# An antibody Fv against a HypC-family chaperone

The target was a HypC/HybG/HupF family hydrogenase formation chaperone from Candidatus Woesearchaeota. Its site combined a largely hydrophobic patch of strands and loops with neighbouring helices and a few charged side chains.

Target sequence: MCLAIPGRIISISNKEAKADFGGVLRSVRLDFIDAKQGDFVLVHAGFAIAKLEEEEALSSLKTVKEAEERGQR

Starting Fv: VH: QVQLVQSGPEVKKPGASVKVSCKASGYTFTRHFISWVRQAPGQGLEWLGWILPSKGFTNYAQKFQGRVTMTTDTSTSTASMELRSLRSDDTAVYYCARGYDIEEARYGGEPGNTMDPWGQGTLVTVSS VL: DIQMTQSPVSLSASVGDRVTITCRASQSVGSELNWYQQKPGRAPKLLIYYASRLRTGGPSRFSGRGSETEFSLTISSLQPEDFATYYCQQEYDSPLTFGQGTKLEIK

All complexes here were modelled, and all outcomes were predicted from them rather than measured. Numbering is sequential along each chain, not an antibody scheme. Binder residues carry VH or VL; the others belong to the target.

At the start, VH F33, VH W50 and VH F57 covered target F32, I33, H44 and I49. VH R106 formed a salt bridge with E56, and VL E32 another with R26.

## The light-chain loops and CDR-H3

Step 1. With VL Y50->V/VL D93->N, the complex was predicted to be more stable. VL V50 brushed M1 as well as the C2 its predecessor had grazed, while VL N93 added a faint contact with R26 to those with A45 and G46. Such marginal contacts did not explain the gain. This became the working design.

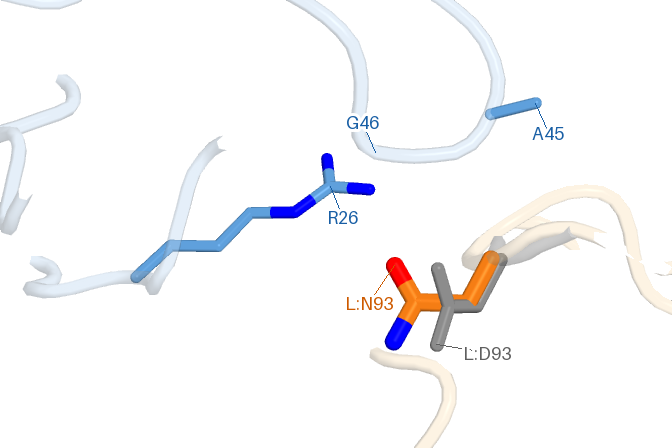
VL D93->N near target R26, A45 and G46, with the old side chain gray, the new one orange and target residues blue. The close-ups each come from a single predicted structure, whose polar contacts are dashed; some don't hold up in repeat predictions, and the text doesn't count them.

Step 2. Carrying VH Y100->V/VH Y107->F/VL S94->G, the Fv was predicted to bind more weakly, and the variant was dropped. VH V100 still met H44, and VL G94 kept the backbone hydrogen bond to A45. VH F107 lost a glancing contact with E56, and neighbouring VH G108 its backbone bond to S60, but no single cause stood out.

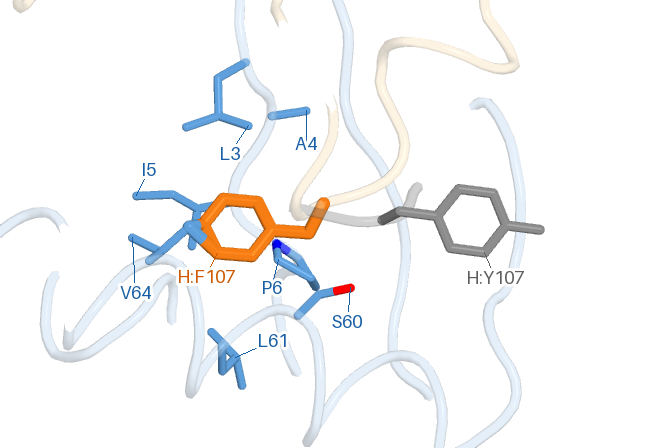
VH Y107->F beside target L3, A4, S60 and V64.

## Around the hydrophobic patch

Step 3. Once VH F57->Y/VH N59->S/VH M115->S/VL V50->Y was introduced, the target was expected to be held more tightly. VH Y57 kept F32 and I49 but released I33, VH S59 stayed against F47, and the restored VL Y50 lay against L3. VH position 115 remained away from the target. VH W50 now reached F47, perhaps given room by the smaller serine, while VH Y100 gained a hydrogen bond to H44 and VL L96 met A45. All four replacements were carried forward.

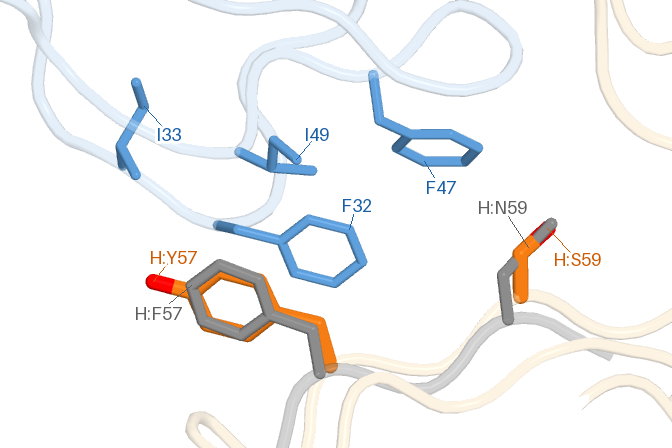
VH F57->Y/VH N59->S with target F32, I33, F47 and I49.

Step 4. VL Y92->F/VL L96->I: essentially no change in predicted binding, so neither was kept. VL F92 preserved the packing against R26 and the backbone bonds to R26 and G46, suggesting that the hydroxyl was dispensable. VL I96 drew back from A45.

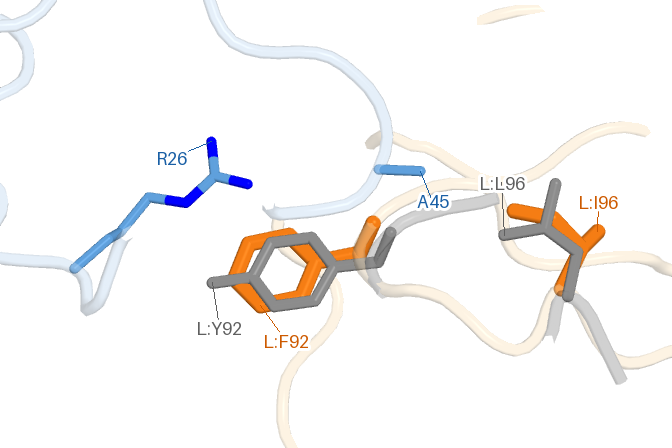
VL Y92->F/VL L96->I with target R26 and A45.

Step 5. Carrying VH F33->Q/VH T58->H, the modelled complex appeared far less stable, and the pair was discarded. The Fv could not be placed reliably, so its new contacts were unknown. VH F33 had covered H44 and I49 whereas VH T58 had only grazed F32, making the lost aromatic ring the likelier cause.

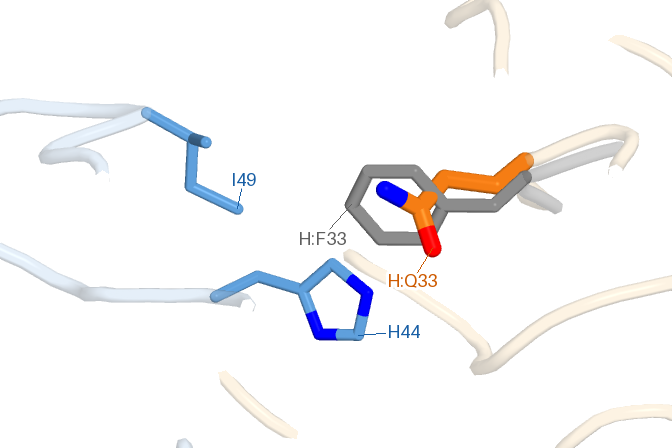
VH F33->Q with target H44 and I49.

Step 6. In the model, VH S59->Y/VH I102->E/VH P111->V left binding about where it was. VH Y59 retained F47, VH E102 settled against I49, and VH V111 traded L3 for packing and a backbone bond with C2; valine has the amide hydrogen that proline lacks. The new contacts brought no net benefit, and the working design stood.

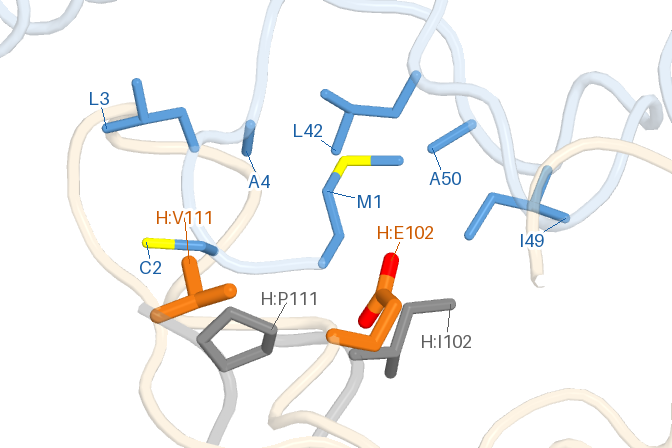
VH P111->V/VH I102->E near target C2, L3, L42 and I49.

Step 7. With VH Y57->R/VH Y107->W, the complex was predicted to be far less stable, and neither was retained. VH R57 kept F32 but left I49, pairing with D34 close to the like charge of K15. VH W107 made no lasting contact. VH F33 came off H44 and the salt bridge to R26 broke, so the new ion pair seemed poor compensation for a disturbed interface.

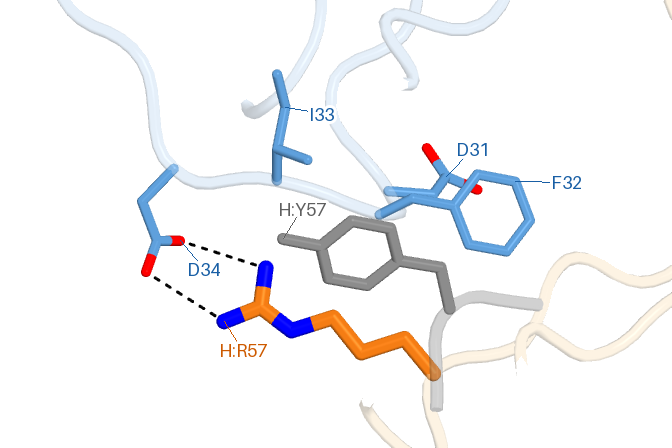
VH Y57->R near target D31, F32, I33 and D34, with the old binder laid onto the new pose.

## CDR-H3 and its neighbours

Step 8. Carrying VH G99->N/VH A105->L/VH R106->L/VL E32->Q, the Fv was computed to be a much weaker binder and was set aside. No dependable binding geometry emerged. VH G99 and VH A105 had made little or no contact, but the other two replacements removed the charges paired with E56 and R26. That was a plausible cause, though added bulk could also have distorted the loop.

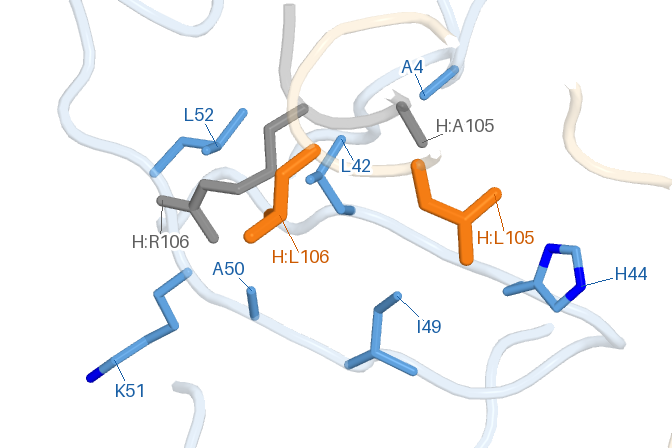
VH R106->L/VH A105->L near target A4, L42, I49 and L52.

Step 9. Had VH Y57->H/VH S59->N/VH G108->A been adopted, the predicted hold on the target would have been far weaker. The smaller, more polar VH H57 reached F32 but not I49. VH N59 still met F47, although VH W50 no longer did, and VH A108 lost the bond to S60. Thinner coverage of the hydrophobic patch was a likely contributor.

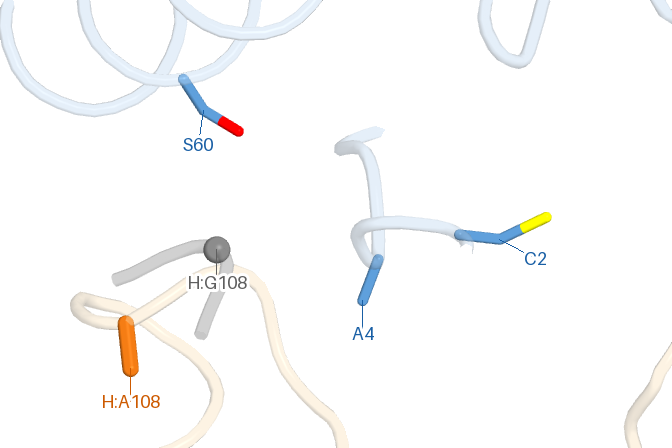
VH G108->A with target C2, A4 and S60.

Step 10. VH I102->L/VL E91->L: about the same predicted binding, leaving the working design unchanged. Before and after, the VH residue only skimmed L42 and I49, and the VL residue A45, consistent with tolerant positions.

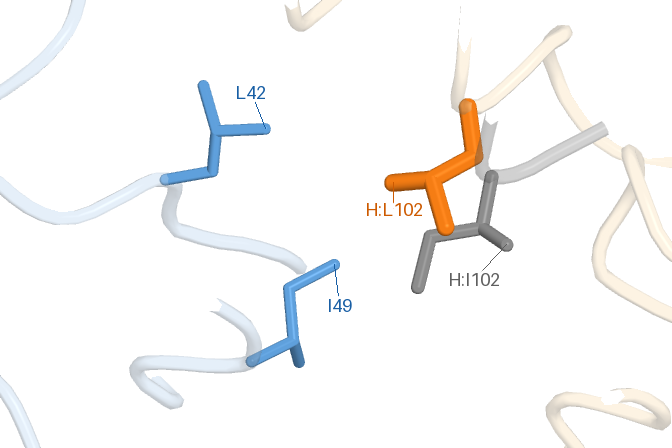
VH I102->L with target L42 and I49.

## CDR-L3 and the central loop of the site

Step 11. Carrying VH S59->N/VL S94->V, the modelled complex appeared much less stable, and the variant was dropped. Both new side chains touched F47, but VL V94 lost the backbone bond to A45, and VH Y57 slipped off I49. Two larger residues beside F47 may have crowded the fit.

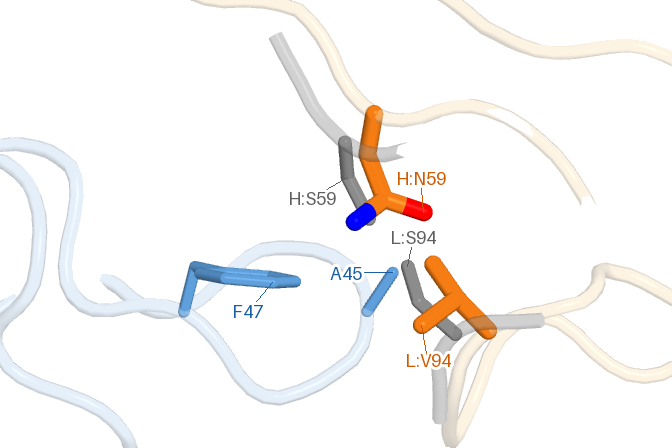
VL S94->V/VH S59->N with target A45 and F47.

Step 12. In the model, VH E110->R/VL Y49->R/VL S94->T left the Fv far worse at binding, and none was kept. VH R110 gave up packing against L3, and VL position 49 stayed out of contact. VL T94 reached F47 and retained the A45 bond, so that bond alone was not sufficient. Either threonine's branching or the added positive charge could have been responsible.

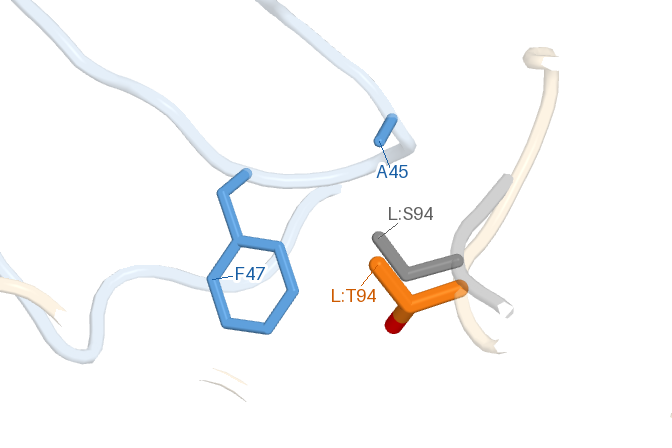
VL S94->T with target A45 and F47.

## The strand surface and its rim

Step 13. With VH F33->H/VH G109->Y, the complex was predicted to be far less stable, and the pair was rejected. VH H33 hydrogen-bonded to H44 but lost I49, while VH Y109 only brushed C2 and A4. A polar bond apparently did not replace hydrophobic cover, though losing a flexible glycine may also have mattered.

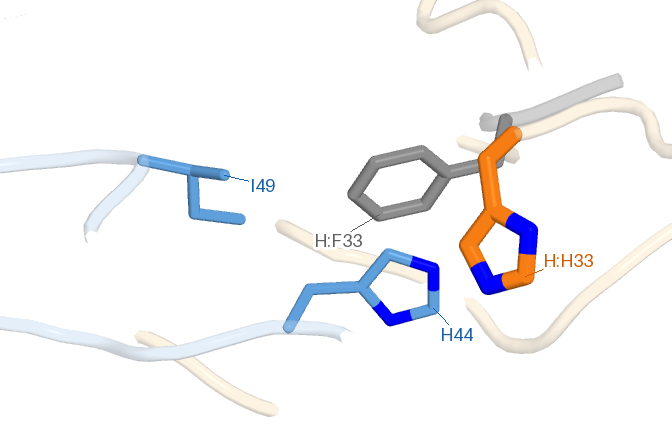
VH F33->H with target H44 and I49.

Step 14. Carrying VL E32->D/VL R53->L, the Fv was expected to bind much like the working design, which stayed. The shorter VL D32 lost the salt bridge to R26, and VL L53 a faint contact with M1. That bridge therefore seemed inessential, at least with an acid still nearby.

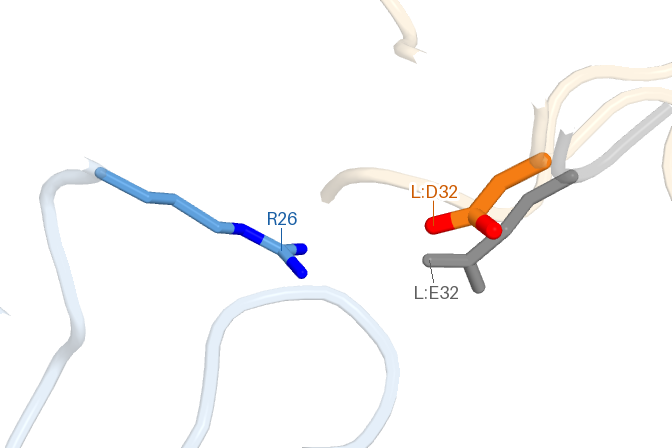
VL E32->D with target R26.

Step 15. Had VH Y57->K/VH A105->I/VL Y49->L been adopted, the predicted grip would have been much weaker. VH K57 kept only F32, VH I105 moved onto H44 and I49, and VL L49 made no lasting contact. The Fv shifted, possibly because the tyrosine's hold on I49 was gone or because the isoleucine needed room.

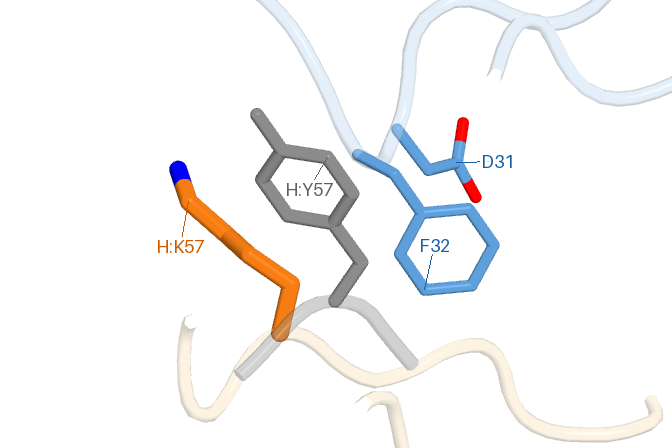
VH Y57->K near target D31 and F32, with the old binder laid onto the new pose.

## The helices and the adjoining loops

Step 16. VH Y100->H/VH G108->S/VH E110->Q: a better predicted binder, and the new working design. The Fv repositioned, with VH H100 leaving H44 for L3 and VH Q110 leaving L3 for A67. VH S108 exchanged the S60 bond for light contact with T63 and A67, and VH A105 settled onto L3 and A4. Packing against the helices apparently outweighed the lost hydrogen bonds.

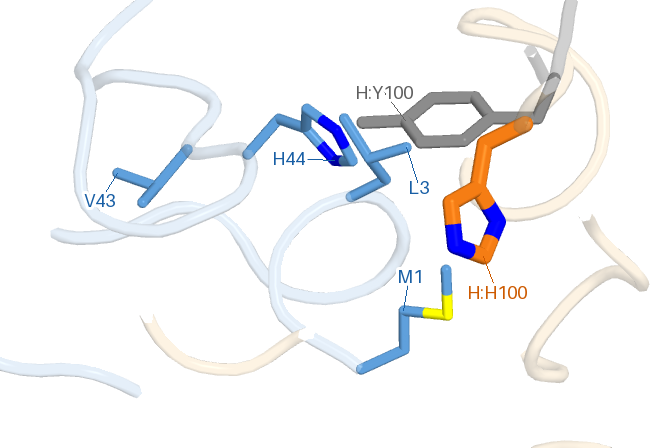
VH Y100->H with target M1, L3, V43 and H44.

Step 17. Carrying VH F33->W/VL E91->D/VL Y92->K, the modelled complex appeared far less stable, and the variant was discarded. Its placement was too uncertain to read. Tryptophan may have been too large over H44 and I49, and lysine put a positive charge where VL Y92 had lain against R26. VL E91 had made only slight contact.

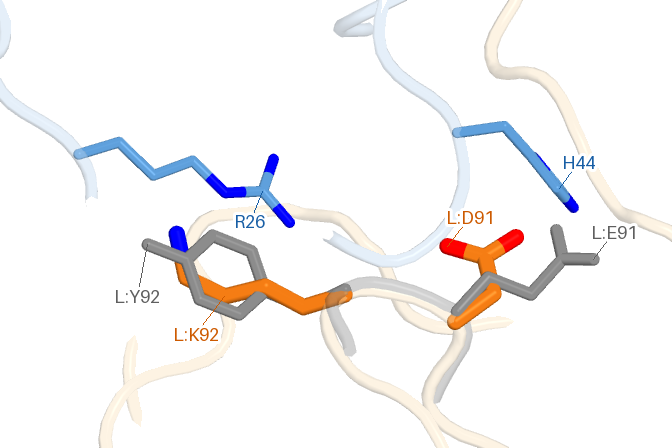
VL Y92->K/VL E91->D near target R26 and H44, with the variant laid onto the earlier design's pose.

Step 18. In the model, VH Q110->E/VH P111->G left the Fv worse at binding, so neither was kept. VH E110 lost A67, and VH A105 came off A4. VH position 111 had no lasting contact either way, so any effect of glycine presumably came through loosening the loop.

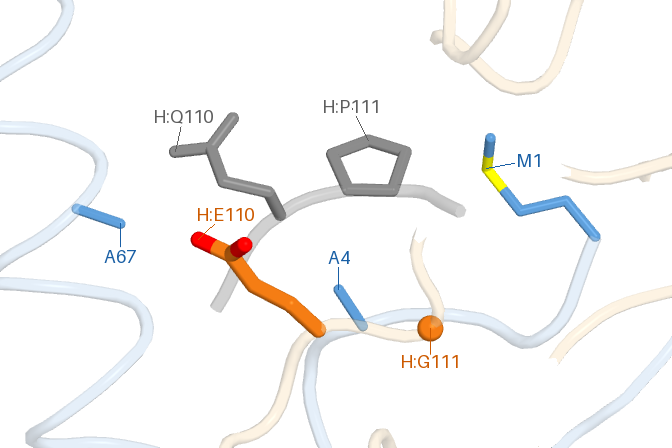
VH Q110->E/VH P111->G with target M1, A4 and A67.

## The whole interface

The best design came from step 16 and was predicted to bind far better than the start, with a confidently modelled interface. It carried VH F57->Y/VH N59->S/VH Y100->H/VH G108->S/VH E110->Q/VH M115->S/VL D93->N.

Final Fv: VH: QVQLVQSGPEVKKPGASVKVSCKASGYTFTRHFISWVRQAPGQGLEWLGWILPSKGYTSYAQKFQGRVTMTTDTSTSTASMELRSLRSDDTAVYYCARGHDIEEARYSGQPGNTSDPWGQGTLVTVSS VL: DIQMTQSPVSLSASVGDRVTITCRASQSVGSELNWYQQKPGRAPKLLIYYASRLRTGGPSRFSGRGSETEFSLTISSLQPEDFATYYCQQEYNSPLTFGQGTKLEIK

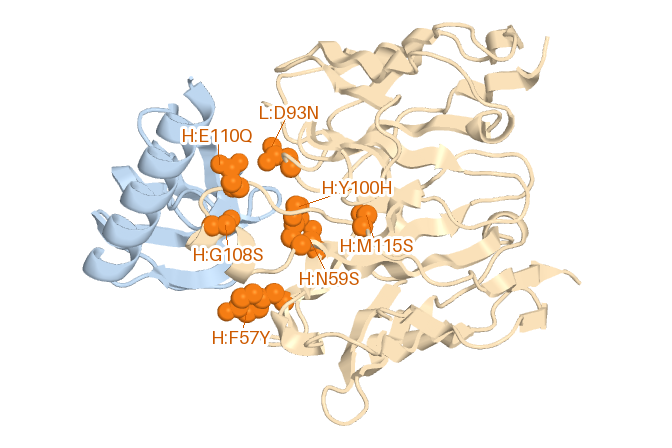
The final complex, with the target pale blue, the binder pale orange and side chains differing from the start as orange spheres.

Replacements always came in groups, so preferences at single positions remained inferences. The predictions favored aromatic cover over target F32, H44, F47 and I49, supplied by VH F33, VH W50 and VH Y57, with serine or tyrosine rather than asparagine at VH 59. Along R26, A45 and G46, they favored an aromatic residue at VL 92 and serine at VL 94, both bonding through the backbone, with VL N93 hydrogen-bonded to R26. Toward the helices, they favored VH H100, VH A105 and VH Q110 against L3, A4 and A67, and VH R106 lying across L42 and L52 to pair with E56.

The predictions argued against polar or oversized residues at VH 33, basic residues or histidine at VH 57, glycine or branched residues at VL 94, and removing both salt bridges together. VH 102 was more forgiving, and a new hydrogen bond or ion pair did not rescue variants that gave up aromatic contact with I49.